Side-chain swaps in a nanobody against an EexN family lipoprotein

The target is an EexN family lipoprotein from Enterobacterales: MKKTIIISLAVFCGLLAGCDDKIHDVSYYKEHHEEAQKVSDKCKAGEITNDNCKNANEALYDLKRKEIMSQMLGRSNK

The starting nanobody, numbered sequentially along its chain, is: QVQLVESGGGMVQPGGSLRLSCAASGFNFGDTPMSWVRRAPGKGPEWVSDINPDTGKGYYADSVKGRFTISRDNAKNTLYLQMNSLKPEDTALYYCVKVDEYGGTFTFSWGQGTQVTVSS

Here is the predicted structure of the unmutated complex.
């Protein structure tokens, strides 16, 4: 009477697949400052050793250097 | 005591090259963020370049990108700025700047500057 249809659903890796070891680029960490700091701290502790370490640390430095430049040149709220 | 002594400035023709040096003493040079800033006649200070003390990656203002190269020699406590393809608009007093951080606040120590003049 009825034909059994198997429907395959595409599994999306964004939220459920646990992309915990995904390598985020520098641009990502420039927009996620707290996460970048947490990653950097874990890298210093030896808990992370992948390319997230260099990417997070570079983003943190770039944010710091921009703040340095702003204060050096007097561009804050003055 | 902190000392920053710039040298290597001078008068050159357009298209010429100079290498600026900043001899540093009185602090831990290898761990310290350093910058080059210039001040053209009648203008306020302009950031030129800085260098990541950990990686050695240089950063540049758009006006000098591709022509200037920042570097450092930690054994000599010296910061460098190689300036190629110089233009009249590069004429300025060039300072090296030491950056200190205390509790999220930055303070700055400036050298006396070295004059660069690019003119026919």
């Amino acid at each position: 009477m009825k034909k059994t249809i198997i429907i395959s659903l595409a599994v999306f890796c964004g939220l459920l697949a646990g992309c915990d070891d995904k390598i985020h680029d520098v641009s990502y960490y420039k927009e996620h400052h707290e996460e970048a700091q947490k990653v950097s701290d874990k890298c210093k502790a030896g808990e992370i050793t992948n390319d997230n370490c260099k990417n997070a640390n570079e983003a943190l430095y770039d944010l710091k250097r921009k703040e340095i430049m702003s204060q050096m040149l007097g561009r804050s709220n003055k | 005591q902190v000392q920053l002594v710039e040298s290597g400035g001078g008068m050159v023709q357009p298209g010429g090259s100079l290498r600026l040096s900043c001899a540093a003493s009185g602090f831990n040079f290898g761990d310290t963020p350093m910058s080059w800033v210039r001040r053209a006649p009648g203008k306020g200070p302009e950031w030129v370049s800085d260098i990541n003390p950990d990686t050695g990656k240089g950063y540049y203002a758009d006006s000098v990108k591709g022509r200037f190269t920042i570097s450092r020699d930690n054994a000599k406590n010296t910061l460098y700025l190689q300036m190629n393809s110089l233009k009249p608009e590069d004429t300025a007093l060039y300072y090296c700047v030491k950056v200190d951080e205390y509790g999220g606040t930055f303070t700055f120590s400036w050298g006396q500057g070295t004059q660069v003049t690019v003119s026919s």

All structures and outcomes here are computed predictions, and none has been measured.

Would you expect P53T with T105L to loosen this binder's hold on the target? No, the predicted hold is about the same. Pro53 in CDR2 rests against the target's Tyr61, while Thr105 in CDR3 only grazes its Gln71. Neither replacement keeps a steady contact, so both contacts seem dispensable. The starting design remains the parent, the best so far, on which each mutant is built.

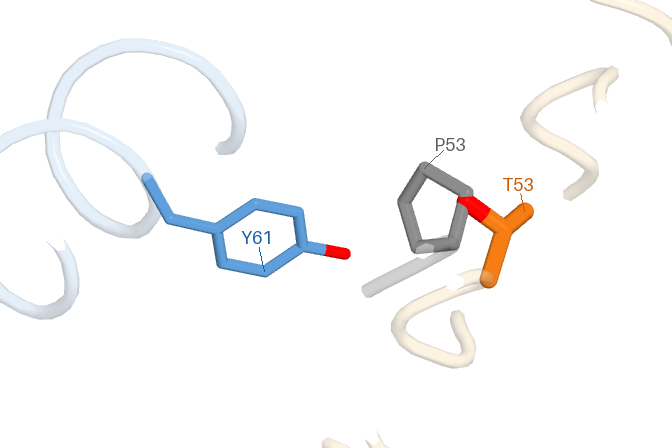
P53T beside the target's Tyr61, with the old side chain gray, the new one orange and the target blue. Each close-up shows one of several predicted models, with close polar atoms joined by dashes; the description keeps to bonds found in a majority of the models.

Does T55S with K57I leave binding unchanged? No, predicted binding goes up. In CDR2, Ser55 makes a hydrogen bond to the target's Glu58, where Thr55 has no steady partner. Ile57 lies against that same glutamate, replacing the salt bridge from Lys57. The new contacts may outweigh the lost charge pair, though neither swap can take sole credit. Both enter the parent.

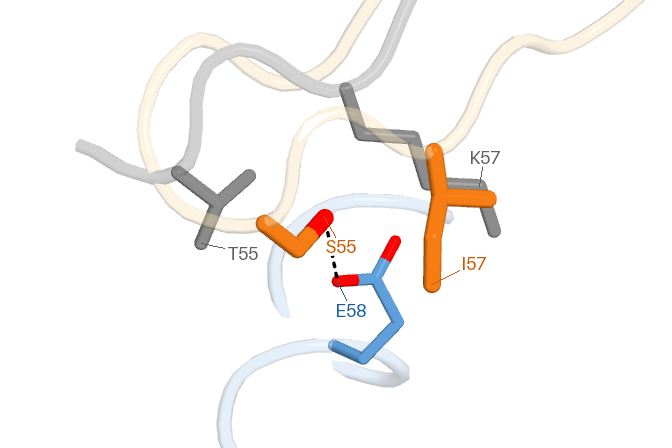
K57I and T55S beside the target's Glu58.

Could N52M weaken the interaction with the target? Yes, it is predicted to weaken it. Asn52 in CDR2 hydrogen bonds to the target's Glu58 and leans on its Tyr61. Methionine is longer and cannot donate that bond, a plausible cause, although the mutant cannot be placed reliably on the target. Asn52 stays.

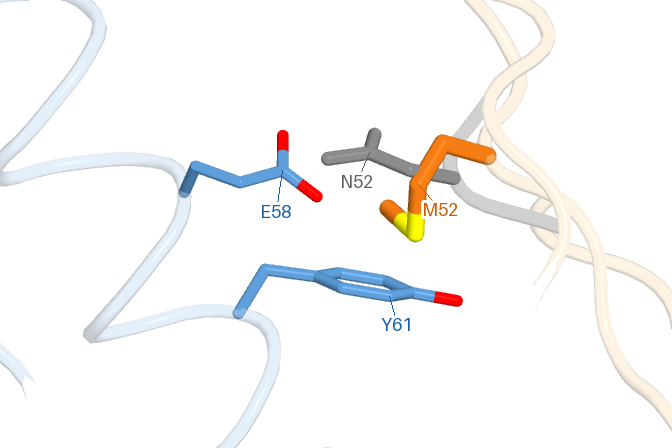
N52M laid onto the parent's pose, with the target's Glu58 and Tyr61.

Were the binder to carry I51E, how would it fare against the target? It is predicted to do better than the parent. This CDR2 position makes a backbone hydrogen bond to the target's Tyr61 with either side chain, so its own contacts do not explain the gain. Neighbouring Asn52 now also presses against the target's Glu58, which may reflect a small adjustment of the loop. Glu51 is carried forward.

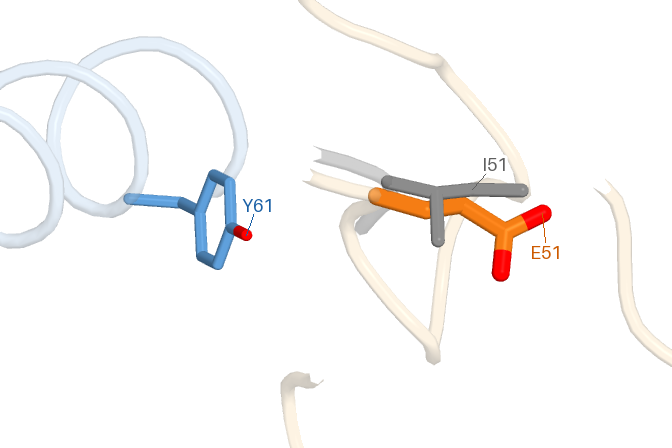
I51E beside the target's Tyr61.

Would you expect E51V with F108L to loosen the hold? Yes, the modelled hold loosens. Val51 keeps the backbone bond to the target's Tyr61. In CDR3, Phe108 spans the target's Ile68, Gln71 and Met72, whereas leucine reaches only Met72. The binder's Phe106 also loses some packing, and its Trp110 shifts from the target's Met72 to Leu73. The missing ring is a reasonable suspect, but this pair cannot isolate it. Neither swap is kept.

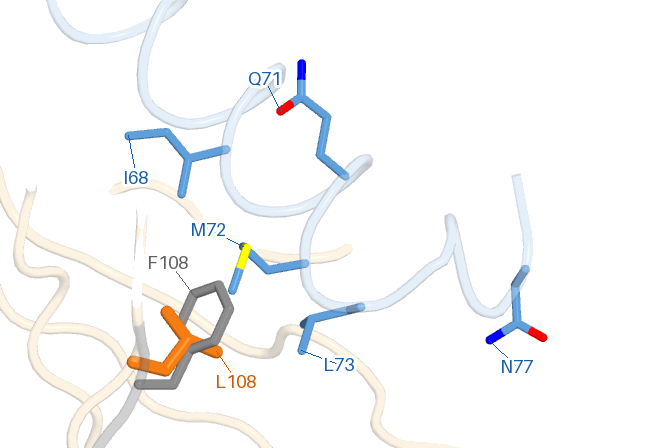
F108L among the target's Ile68, Gln71, Met72 and Leu73.

Does P33I with F106Y leave binding unchanged? No, computed binding rises. Pro33 in CDR1 only brushes the target's Tyr61, while isoleucine settles against both that ring and Ile68. Tyr106 keeps phenylalanine's contacts with the target's Lys64, Glu67, Ile68 and Gln71, and regains a backbone hydrogen bond to Gln71 seen in the starting design. Fuller hydrophobic coverage may outweigh the loss of a backbone bond from the binder's Asn52 to the target's Tyr61. The parent takes both swaps, their separate effects unknown.

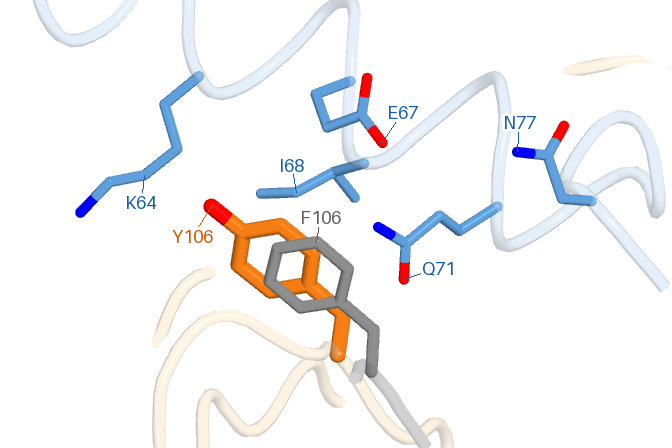
F106Y with the target's Lys64, Glu67, Ile68 and Gln71.

Could V99T weaken the interaction? Unlikely; it is predicted to strengthen it. Valine and threonine have similar branched shapes, and either one at this CDR3 position sits against the target's Ile68. The new hydroxyl shows no bond to the target, so the contacts leave the improvement unexplained. Thr99 joins the parent.

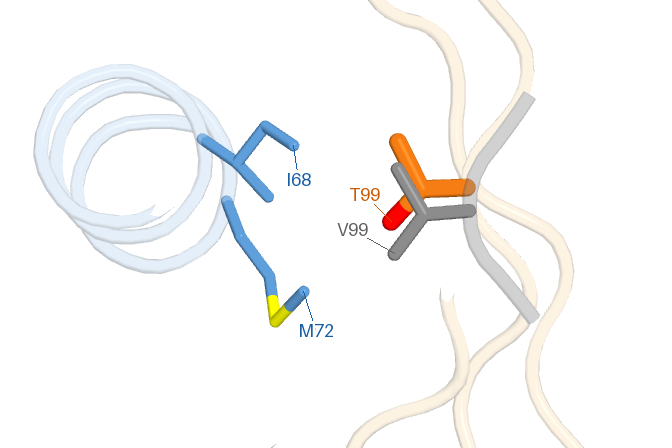
V99T near the target's Ile68 and Met72.

Were the binder to carry F108L alone, how would it fare? Far worse than the parent, by prediction. Leucine again touches the target's Met72 but gives up Ile68 and Gln71. The binder's Tyr106 loses its backbone bond, and its Asn52 and Tyr59 lose some packing. With the swap isolated, we can infer that the broad aromatic ring helps seat the binder along the target's helix. Phe108 stays.

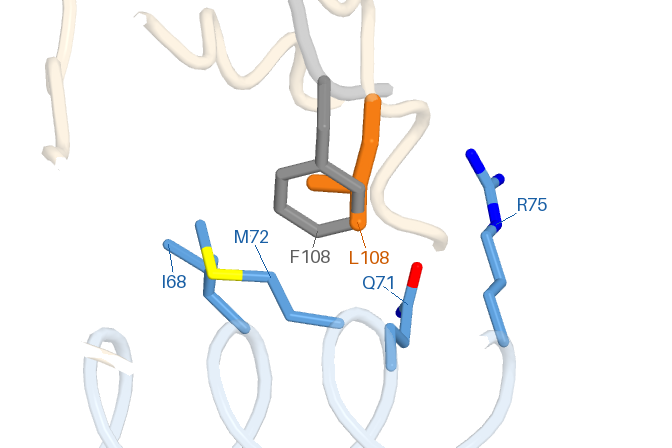
F108L with the target's Ile68, Gln71, Met72 and Arg75.

Would you expect D50Y to loosen the hold? Yes, the predicted hold loosens greatly. Asp50 in CDR2 forms a salt bridge with the target's Arg65 and a hydrogen bond to its Tyr61. Tyrosine removes the charge and adds bulk where a short acid seems to fit. No dependable pose emerges to confirm that reading, and the parent stands.

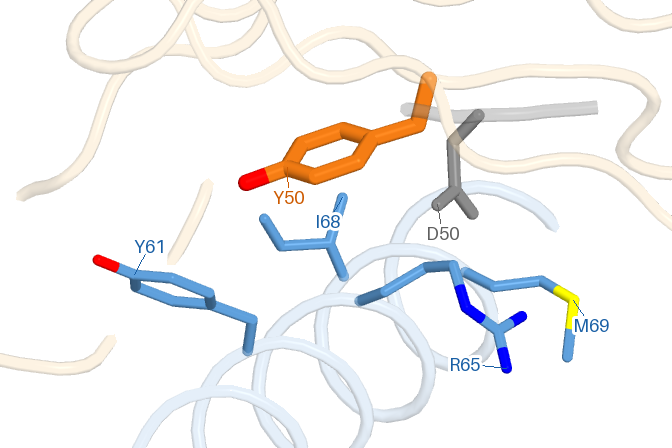
D50Y with the target's Tyr61, Arg65, Ile68 and Met69.

Does S55N leave binding unchanged? No, predicted binding drops sharply. Asparagine still hydrogen bonds to the target's Glu58, but the binder's Asn52 and Tyr59 lose their packing against the target's Glu58 and Asp62, respectively. Perhaps the larger amide keeps its own bond at its neighbours' expense, where little serine leaves them room. Ser55 is retained.

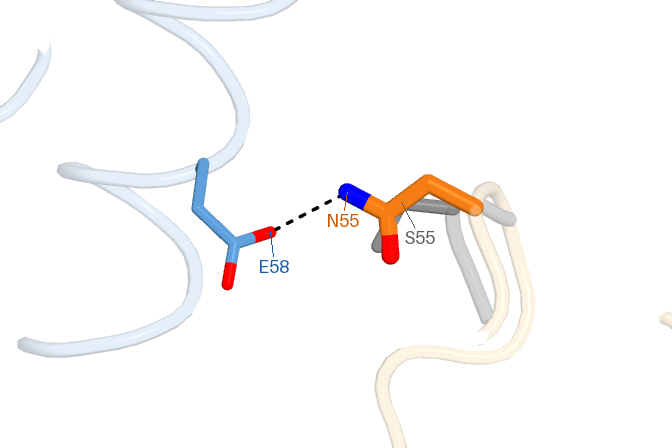
S55N beside the target's Glu58.

Could E101Q weaken the interaction? Unlikely; it is expected to stay similar. Glu101 in CDR3 forms a salt bridge with the target's Lys64, which neutral glutamine hardly reaches. The bridge seems to add little, as is common when water competes for both charges. Without a gain, the parent is unchanged.

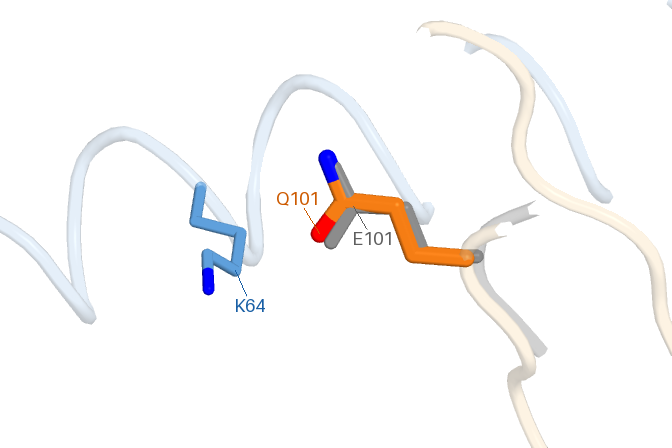
E101Q beside the target's Lys64.

Were the binder to carry Y59H and T99N, how would it fare? The prediction puts it far below the parent. In CDR2, His59 keeps tyrosine's hydrogen bond to the target's Glu58 and its contacts with Tyr61 and Arg65, but misses Asp62. Asn99 still meets the target's Ile68. Despite new contacts elsewhere, the binder's Ser55 loses its bond to Glu58 and Asn52 its packing there. A disturbed CDR2 may be the cost, but either swap could be responsible, and both are dropped.

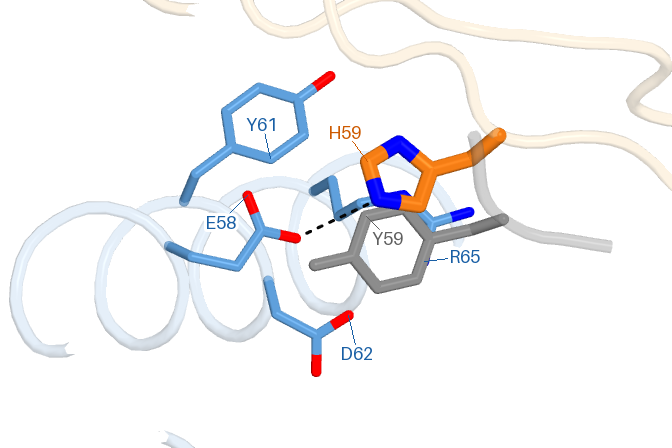
Y59H with the target's Glu58, Tyr61, Asp62 and Arg65.

Would you expect D50W with E101D to loosen the hold? Yes, the modelled hold is much looser. The parent's Asp50 and Glu101 pair with the target's Arg65 and Lys64, and the mutant has no trustworthy pose to compare. Since position 101 tolerates losing its charge and position 50 fares badly with tyrosine, bulky tryptophan is the likelier cause. The parent stands.

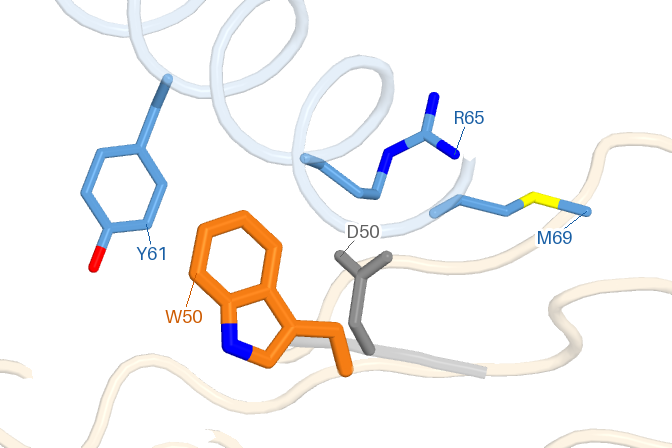
D50W with the target's Tyr61, Arg65 and Met69.

Does P53S with V97A leave binding unchanged? No, computed binding falls steeply. The parent's Pro53 only skims the target's Tyr61, while Val97 in CDR3 nestles against the target's Met72. Alanine may leave a gap beside that methionine, but the mutant's placement is uncertain, and serine could also make CDR2 more flexible. Neither swap is kept.

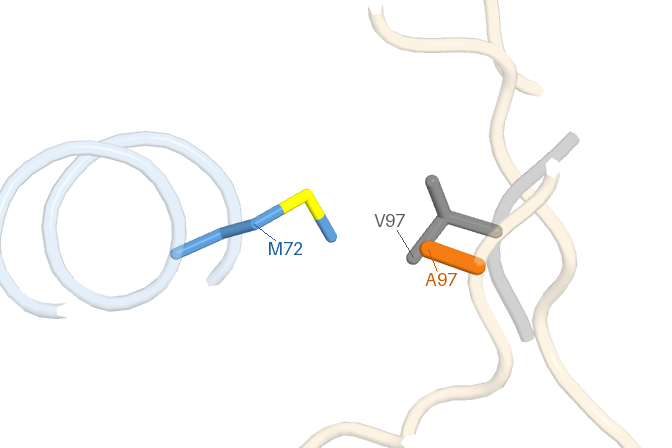
V97A beside the target's Met72.

Could S35G with D50K weaken the interaction? Yes, it is predicted to weaken it severely. Position 35 in CDR1 scarcely meets the target's Met72 before or after. The binder adopts a different pose, however, with Lys50 bonding to the backbone of the target's Gln71 and Met72 in place of aspartate's links to Tyr61 and Arg65. Repulsion between lysine and that arginine could explain the move. Both swaps are set aside.

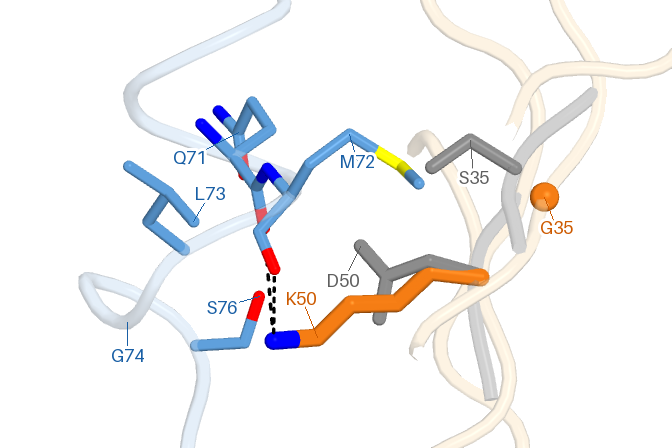
D50K and S35G, with the parent laid onto the new pose, near the target's Gln71, Met72 and Leu73.

Were the binder to carry I57E and F108P, how would it fare? It is expected to do far worse than the parent. Glu57 would put a negative charge where isoleucine touches the target's Glu58. Pro108 removes the ring covering the target's Ile68, Gln71 and Met72, and constrains the backbone. Either could hurt, and there is no reliable pose to consult. The parent is retained.

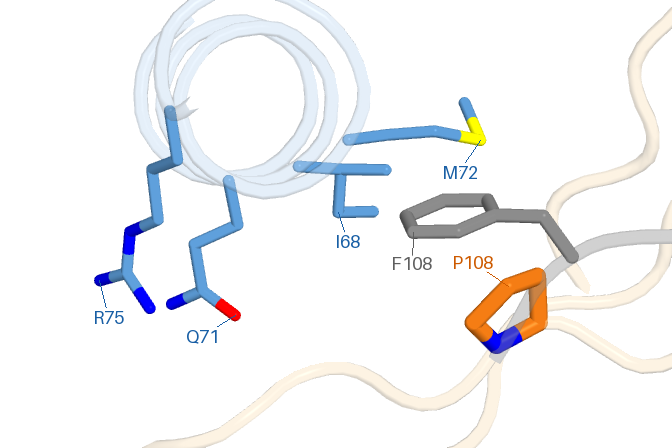
F108P with the target's Ile68, Gln71, Met72 and Arg75.

Would you expect Y59F with Y106G to loosen the hold? Yes, the predicted loss is large. Phe59 lacks the hydroxyl that presumably bonds to the target's Glu58, and Gly106 lacks the ring lying across the target's Lys64, Glu67, Ile68 and Gln71. The mutant cannot be positioned with confidence, nor the blame divided. Both tyrosines stay.

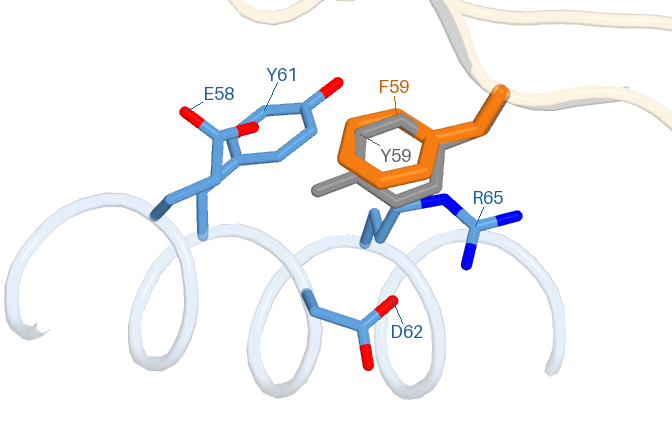
Y59F laid onto the parent's pose, with the target's Glu58, Tyr61, Asp62 and Arg65.

Does E51R with F108L leave binding unchanged? No, modelled binding goes far down. Arg51 preserves the backbone bond to the target's Tyr61, while Leu108 touches the target's Gln71 and Met72 but not Ile68. Every Leu108 mutant loses that contact, and leucine alone could account for the drop, so the effect of the charge reversal is unknown. Neither swap is adopted.

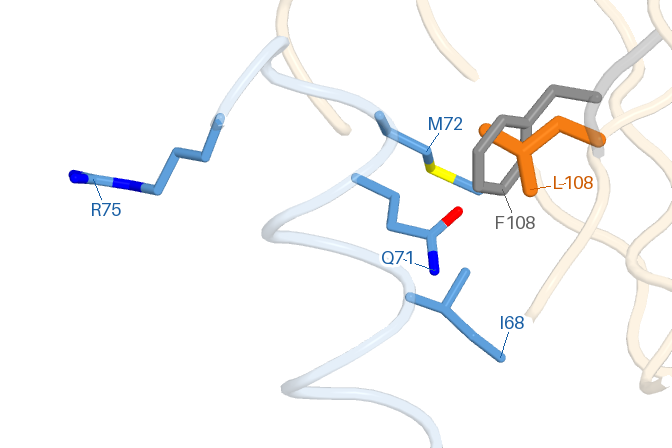
F108L beside the target's Ile68, Gln71, Met72 and Arg75.

The best design overall carries P33I, I51E, T55S, K57I, V99T and F106Y. It is predicted to bind far better than the starting nanobody, with moderate confidence in the modelled interface. Its sequence is: QVQLVESGGGMVQPGGSLRLSCAASGFNFGDTIMSWVRRAPGKGPEWVSDENPDSGIGYYADSVKGRFTISRDNAKNTLYLQMNSLKPEDTALYYCVKTDEYGGTYTFSWGQGTQVTVSS

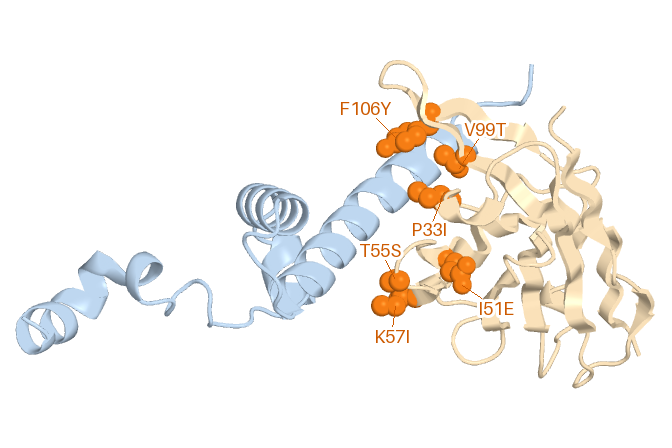
The final complex, with the target pale blue, the binder pale orange and side chains that differ from the start as orange spheres.

What, then, does this target want from a binder? Along the polar stretch of its helix, from Glu58 to Arg65, the predictions favor a short acid at binder position 50, paired with the target's Arg65. Around the target's Glu58 they favor hydrogen bonds from Asn52, a small Ser55 and Tyr59, with Ile57 alongside.

Toward the target's Ile68 and Met72, the predictions favor aromatic rings at binder positions 106 and 108, supported by hydrophobic Ile33 and Val97. The framework's Pro45, Trp47 and Trp110 add contacts whose importance is untested. The binder's Glu51 and Thr99 are favored for less evident reasons, while its salt bridge from Glu101 appears optional.

The predictions argue against bulk or positive charge at binder position 50, methionine at 52, asparagine at 55 and losing the ring at 108. They also suggest judging a swap by its neighbours, since a side chain can keep its own hydrogen bond while the packing around it slips.